Editing a minibinder against a Cytophagales sulfurtransferase

A phenylalanine at the end of a helix is the landmark of this site on the target, a rhodanese-related sulfurtransferase from Cytophagales. The binder is a helical protein of 75 residues. Every structure and every verdict on binding here comes from prediction, not measurement.

Target: MKKLLLFCALCWLTLLQACGQSTDRAYVLMLEGLYQKTVPTIDPLELRTALTFDAVKPLLIDTRQREEYEVSHLKGARFMDYETFDVDALQEVPKDTPIVVYCSVGYRSERVGELLKAAGFTKVRNLYGGLFEWVNRGYAVHNSQGRTNKVHAYSKTWGVWLQKGEKVYGKE

Starting binder: MSRETRRLVRRVARALRRKGLSPELFDAAVRLLRRMARAGPSSRYGKIIRQALDNEDGDELLATYITREVARAQQ

A model of the two together, with the target as the first chain:
Amino acid sequence: MKKLLLFCALCWLTLLQACGQSTDRAYVLMLEGLYQKTVPTIDPLELRTALTFDAVKPLLIDTRQREEYEVSHLKGARFMDYETFDVDALQEVPKDTPIVVYCSVGYRSERVGELLKAAGFTKVRNLYGGLFEWVNRGYAVHNSQGRTNKVHAYSKTWGVWLQKGEKVYGKE
Amino acid sequence: MSRETRRLVRRVARALRRKGLSPELFDAAVRLLRRMARAGPSSRYGKIIRQALDNEDGDELLATYITREVARAQQ
């Protein structure tokens, strides 16, 4: 009895510590079914690490709609709408440039990543879990006014996966 | 080496232990960490240490960075 209770308490403590930096399990399962795995992913912690310390920062491409981008985005991200994406806008970018594509959860950006790979870009990664997972980790987002807590949640249904920040469903 | 840097080094070492590296990779990571901590403040490594000190989760970020760098060096 005492050994079992102590064991359960220790397991519970270790699970809490492990979950502090991990993606929600339900979200992982949803993303597993959503991603075609045609573009390698980068974890938000890995991307934040690269943005903080790397001499050559990855080029960030926000593949959402303009309304979503204007609410908030990764600092310094270039807006390139998924529906009208044109790789010729990147013709001056060297093909070995590190590029990270993202959208809300990573579906639209996987499609853009495929187009970039087909165009000869050799270092394309998709942000795992998209902007939602970035915000769920507590990482900063920005708009033209500076740092913000507002995040466009896309819809009430998709917004369930955004667990932090102030959810916005329009141009606010 | 400043008191802040010594505290950061200890926190990074703990974060490196949590990553479950092989003994060889862990030893390489600790050696790199020590080289960074001893570098002058105007060096590339000194800048990296300063950036880690400026972040609340700088120990986790720096441990992640060091792990990646030592893994690349094995190639």

At the start, binder residues Ile48, Gln51 and Ala52 of helix 3 and Leu61, Leu62 and Tyr65 of helix 4 surround that phenylalanine, target Phe53. Each variant is made from and compared with the reference, the best design so far.

1. Problem: Binder Asp57, in a loop, forms a salt bridge with target Arg48. What follows from editing Asp57 to Val? Solution: Predicted affinity decreases sharply, and the starting design remains the reference. The variant cannot be placed reliably on the target, probably because valine has no charge to pair with the arginine.

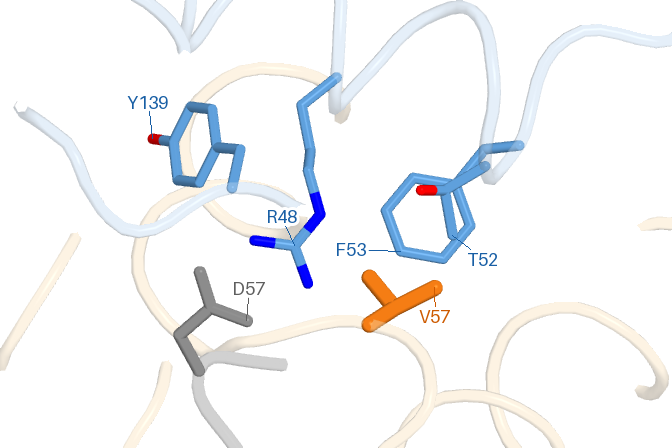
Asp57 to Val is overlaid on the reference pose, with the old side chain gray, the new one orange, and target Arg48, Thr52, Phe53 and Tyr139 blue. These views use one predicted model apiece and draw its polar contacts as dashes; the text follows the consensus of the predictions, so the two can differ.

2. Problem: Binder Leu53, in helix 3, has no stable contact with the target. What does Leu53 to Ile do? Solution: The edit is predicted to be neutral and is not kept. Isoleucine also stays off the target, and presumably fills a similar hydrophobic role.

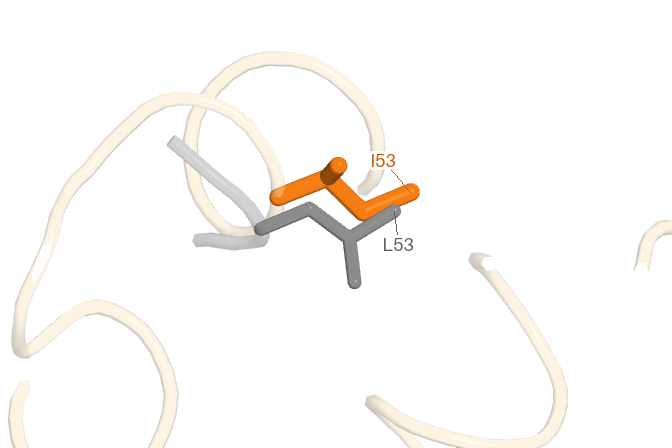
Binder Leu53 to Ile is shown, with no target residue close enough to draw.

3. Problem: Binder Asn55, in the loop, hydrogen bonds to target Arg48. How does Asn55 to Leu fare? Solution: It outperforms the reference in silico and replaces it. Leucine gives up the hydrogen bond and only grazes target Arg48 and Thr52. A nonpolar group may suit their carbon atoms, but such light contact does not fully explain the gain.

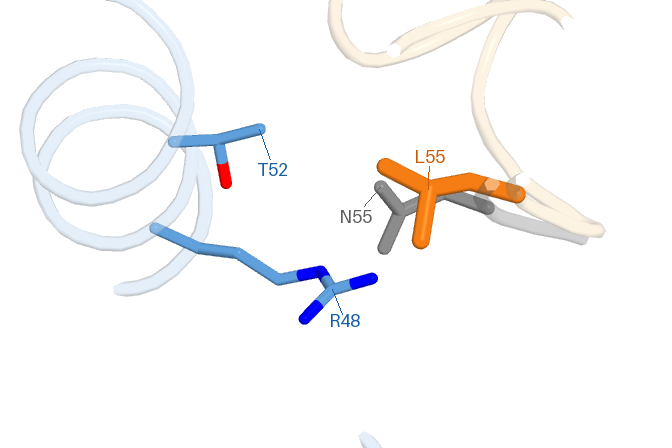
Asn55 to Leu appears beside target Arg48 and Thr52.

4. Problem: Binder Glu60, in helix 4, rests against target Leu45. What comes of Glu60 to Gln? Solution: Predicted affinity is about the same, so the reference stands. Glutamine also lies against Leu45, suggesting that this contact depends more on shape than on charge.

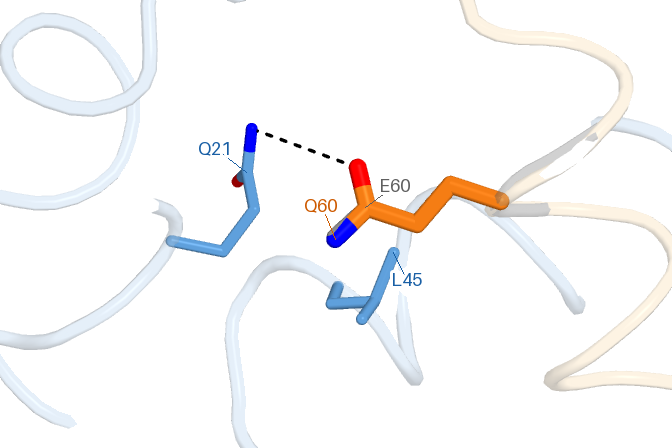
Glu60 to Gln is shown near target Gln21 and Leu45, with the old binder overlaid on the new pose.

5. Problem: Binder Leu61, in helix 4, nestles against target Arg48, Thr52 and Phe53. What is the effect of Leu61 to Glu? Solution: The modelled interaction gets much weaker, and leucine stays. No dependable binding arrangement emerges. Although glutamate could in principle pair with Arg48, burying a charge beside Phe53 is probably too costly.

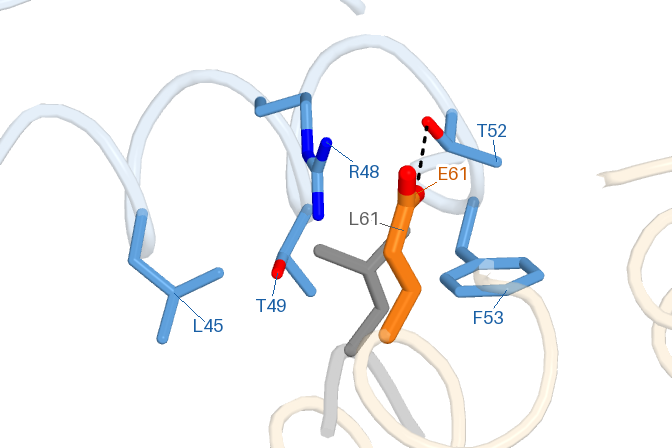
Leu61 to Glu appears among target Leu45, Arg48, Thr49, Thr52 and Phe53.

6. Problem: Facing the same three target residues, how does binder Leu61 to Tyr perform? Solution: It is predicted to be strongly deleterious and is dropped. The binder's placement becomes uncertain. The large, hydroxyl-tipped ring may not fit the space that leucine occupies.

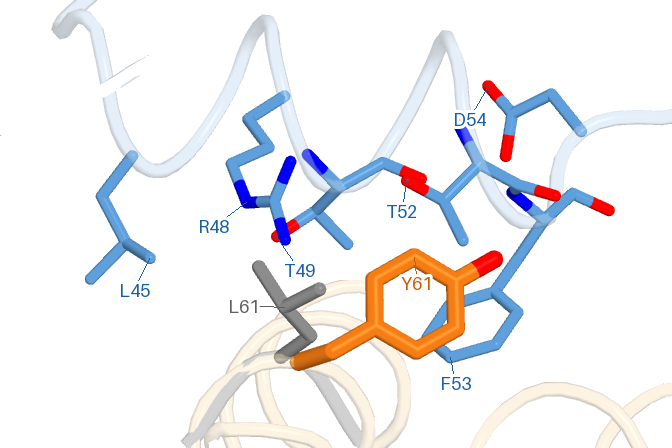
Leu61 to Tyr is overlaid on the reference pose near target Arg48, Thr49, Thr52 and Phe53.

7. Problem: Binder Arg14, in helix 1, makes no lasting target contact. What happens with Arg14 to Ala? Solution: The variant performs much like the reference in silico and is not adopted. Alanine makes no lasting contact either, so the long, charged side chain seems dispensable.

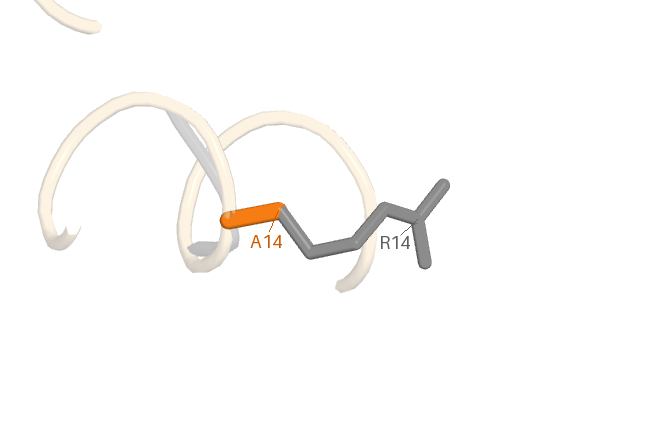
Arg14 to Ala is shown with the old binder overlaid on the new pose and no target residue nearby.

8. Problem: Binder Leu61 touches target Arg48, Thr52 and Phe53. What does Leu61 to Ser bring? Solution: The edit is expected to reduce affinity greatly, and the reference is unchanged. The model finds no convincing pose. Small, polar serine probably leaves the nonpolar surface here uncovered.

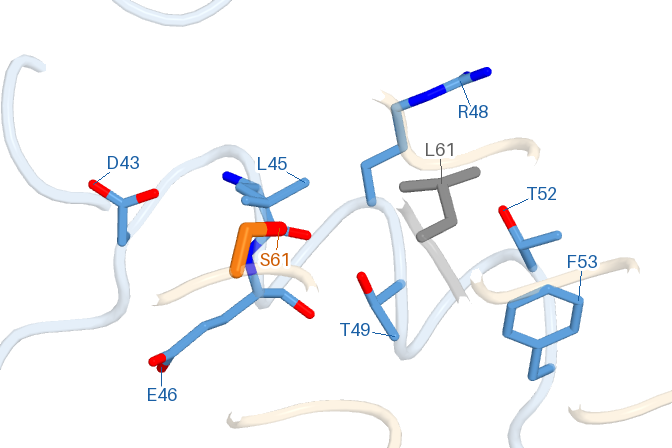
Leu61 to Ser is overlaid on the reference pose near target Leu45, Arg48, Thr49, Thr52 and Phe53.

9. Problem: Binder Tyr65, in helix 4, leans on target Phe53. How does Tyr65 to Val compare? Solution: It underperforms in silico by a wide margin and is discarded. Valine touches target Thr49 and Phe53, while binder Leu62 loses its contact with Phe53. A short, beta-branched side chain may cover the ring less well and suit the helix poorly.

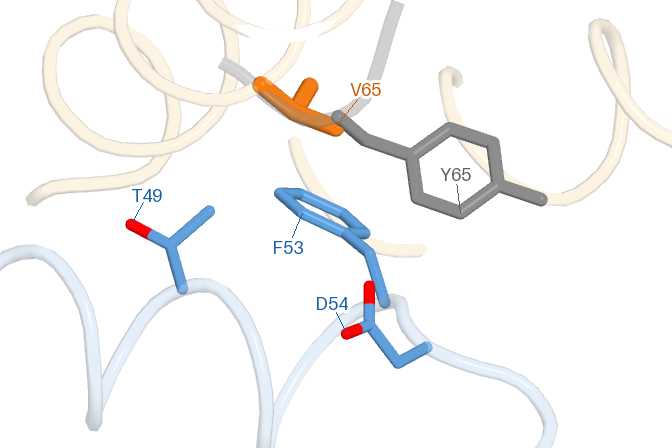
Tyr65 to Val appears with target Thr49, Phe53 and Asp54.

10. Problem: At that same contact with target Phe53, what about binder Tyr65 to Leu? Solution: Predicted affinity hardly moves, and the reference keeps tyrosine. Leucine still meets Phe53, so an aromatic ring seems unnecessary. Binder Leu62 again loses its Phe53 contact, so that loss alone cannot explain the valine result. Reach or helix preference is the likelier difference.

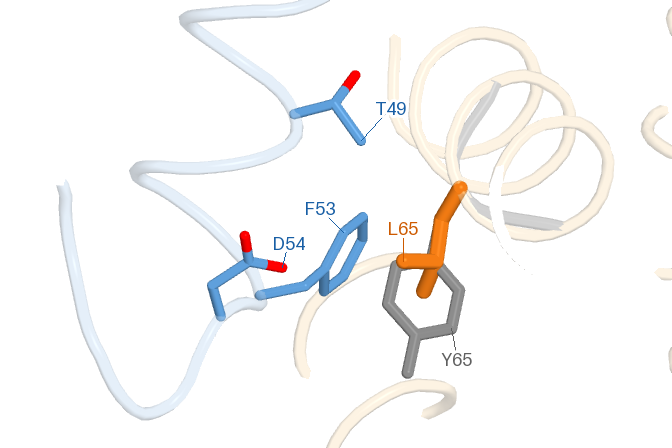
Tyr65 to Leu is shown near target Thr49, Phe53 and Asp54, with the old binder overlaid on the new pose.

11. Problem: Binder Leu61 lies against target Arg48, Thr52 and Phe53. What results from Leu61 to Asn? Solution: Predicted affinity decreases steeply, so leucine is retained. No well-defined complex is predicted. Asparagine is close to leucine in size but polar, which suggests that the position needs hydrophobic character as well as fit.

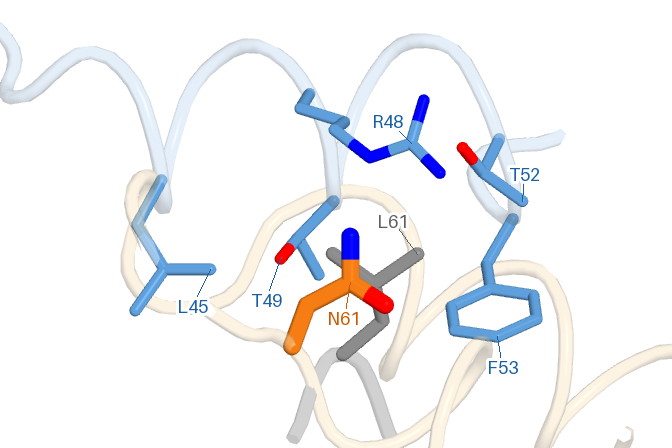
Leu61 to Asn is overlaid on the reference pose near target Leu45, Arg48, Thr49, Thr52 and Phe53.

12. Problem: Binder Leu16, in helix 1, has no stable contact with the target. What does Leu16 to Ala do? Solution: The modelled interaction gets stronger, and this variant, which also carries Leu55, becomes the reference. Alanine does not engage the target either, so direct contacts do not explain the gain. The smaller side chain might alter how the binder's helices settle together.

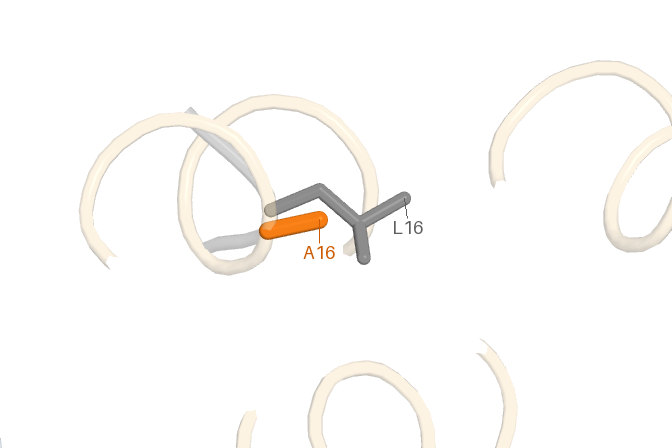
Leu16 to Ala is shown with the old binder overlaid on the new pose and no target residue nearby.

13. Problem: Binder Arg14 still lacks a lasting target contact. How does Arg14 to Ala fare with Ala16 now in the same helix? Solution: It is again predicted to be neutral and is left out. Ala14 remains off the interface, which probably accounts for the similar result in both backgrounds.

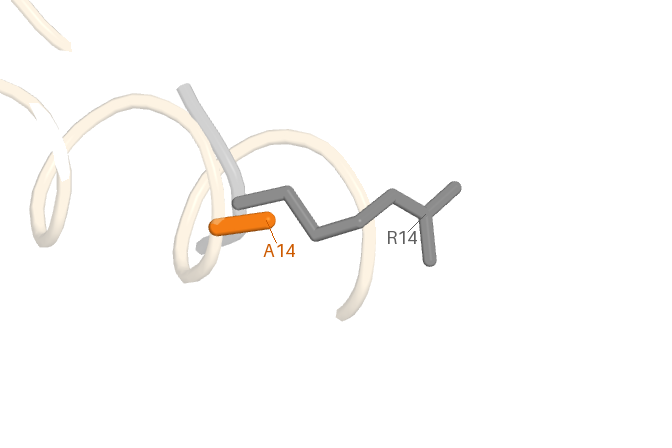
Arg14 to Ala is shown, with no target residue within drawing range.

14. Problem: In the new reference, binder Leu61 touches target Thr49 as well as Arg48, Thr52 and Phe53. What does Leu61 to Tyr do here? Solution: The variant underperforms heavily in silico and is set aside. Once more it has no reliable pose, consistent with a space that cannot accommodate tyrosine.

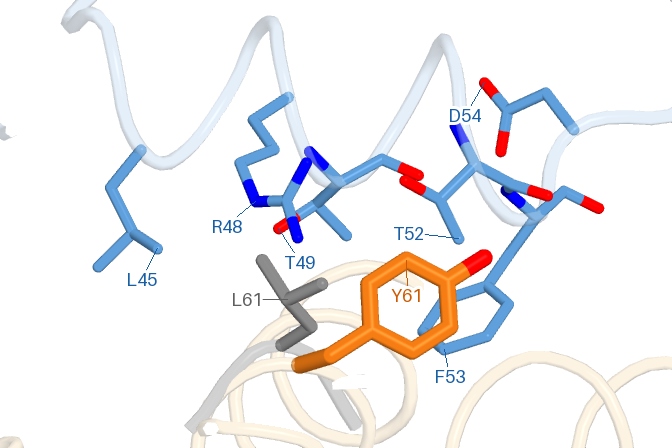
Leu61 to Tyr is overlaid on the reference pose beside target Arg48, Thr49, Thr52 and Phe53.

15. Problem: Binder Arg72, late in helix 4, has no consistent partner on the target. What follows from Arg72 to Glu? Solution: The modelled interaction is essentially unchanged, and arginine stays. Glutamate finds no partner either, so the sign of the charge appears to matter little here.

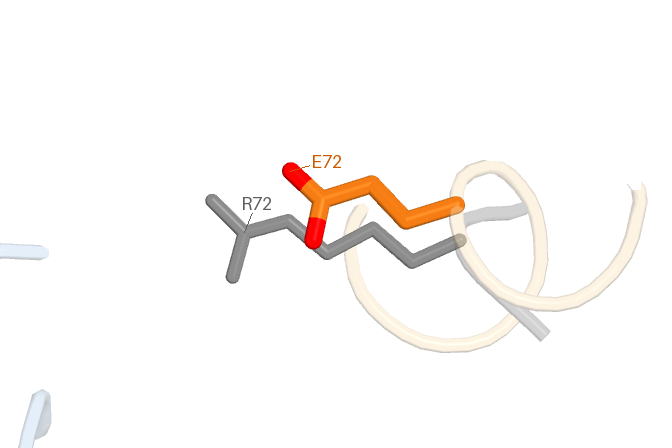
Arg72 to Glu is shown, with no target residue close by.

16. Problem: Binder Asp57 still forms its salt bridge from the loop to target Arg48. How does Asp57 to Tyr compare? Solution: The edit is expected to reduce affinity greatly and is not kept. Tyrosine makes no stable target contact. Binder Glu60 also parts from target Leu45, and binder Leu61 from target Thr52. Taken with the valine result, this suggests that the salt bridge holds the neighboring packing in place.

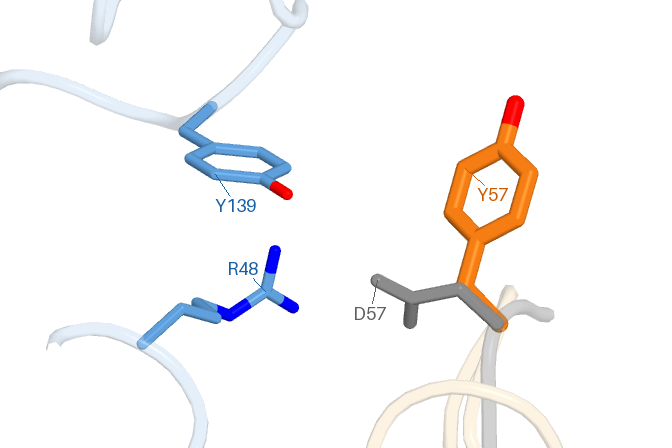
Asp57 to Tyr appears with target Arg48 and Tyr139.

17. Problem: Binder Ile66, in helix 4, makes no persistent target contact. What is the effect of Ile66 to Val? Solution: Predicted affinity stays about level, and the reference holds. Valine likewise stays clear of the target, and the loss of a methyl group seems to be tolerated.

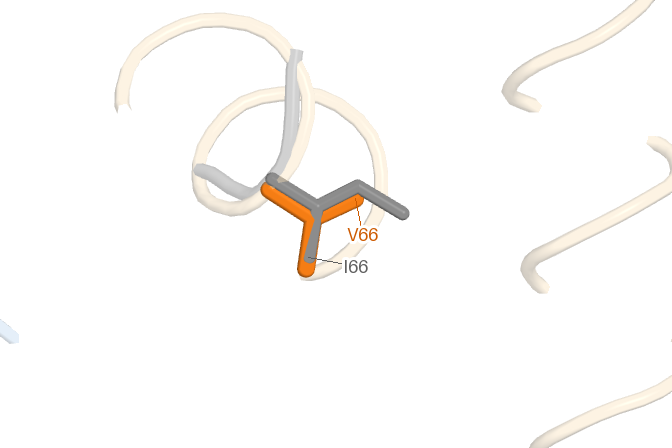
Ile66 to Val is shown, with no target residue near enough to draw.

The best design overall carries Asn55 to Leu and Leu16 to Ala. It far outperforms the starting binder in silico, and its interface is predicted with confidence.

Final binder: MSRETRRLVRRVARAARRKGLSPELFDAAVRLLRRMARAGPSSRYGKIIRQALDLEDGDELLATYITREVARAQQ

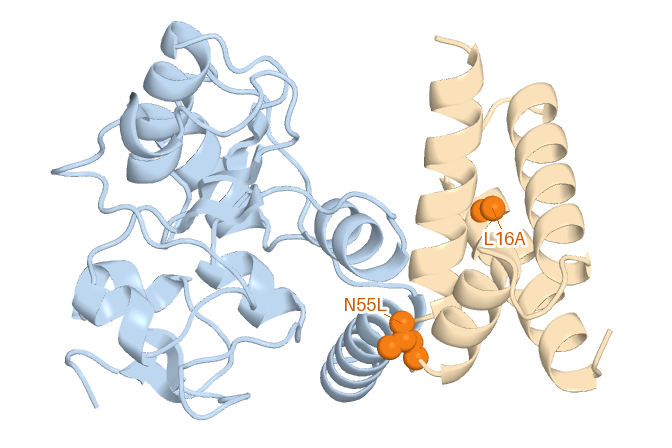
The whole final complex is shown with the target pale blue, the binder pale orange, and the edited side chains, Ala16 and Leu55, as orange spheres.

The predictions favor a binder that encloses target Phe53 in a largely hydrophobic cradle, here formed by binder Ile48, Gln51, Ala52, Leu61, Leu62 and Tyr65. Binder position 61 calls for leucine among the residues tried. Position 65 accepts tyrosine or leucine. Alongside, binder Thr64 meets target Glu46 and Thr49, and either glutamate or glutamine at binder position 60 can cover target Leu45.

Polar contacts border this patch, and the predictions strongly favor keeping binder Asp57 paired with target Arg48. In the final model, binder Arg68 also forms a salt bridge with target Asp54, while binder Gln51 and Arg44 hydrogen bond to the backbone of target Thr52 and Phe53, respectively. No variant tests those three binder residues.

Outside the main contacts, the predictions favor leucine at binder position 55 and alanine at 16, for reasons that remain uncertain. The edits to avoid, on this computed evidence, are charged, polar or bulky aromatic replacements for binder Leu61, valine at position 65, and removal of the negative charge at position 57.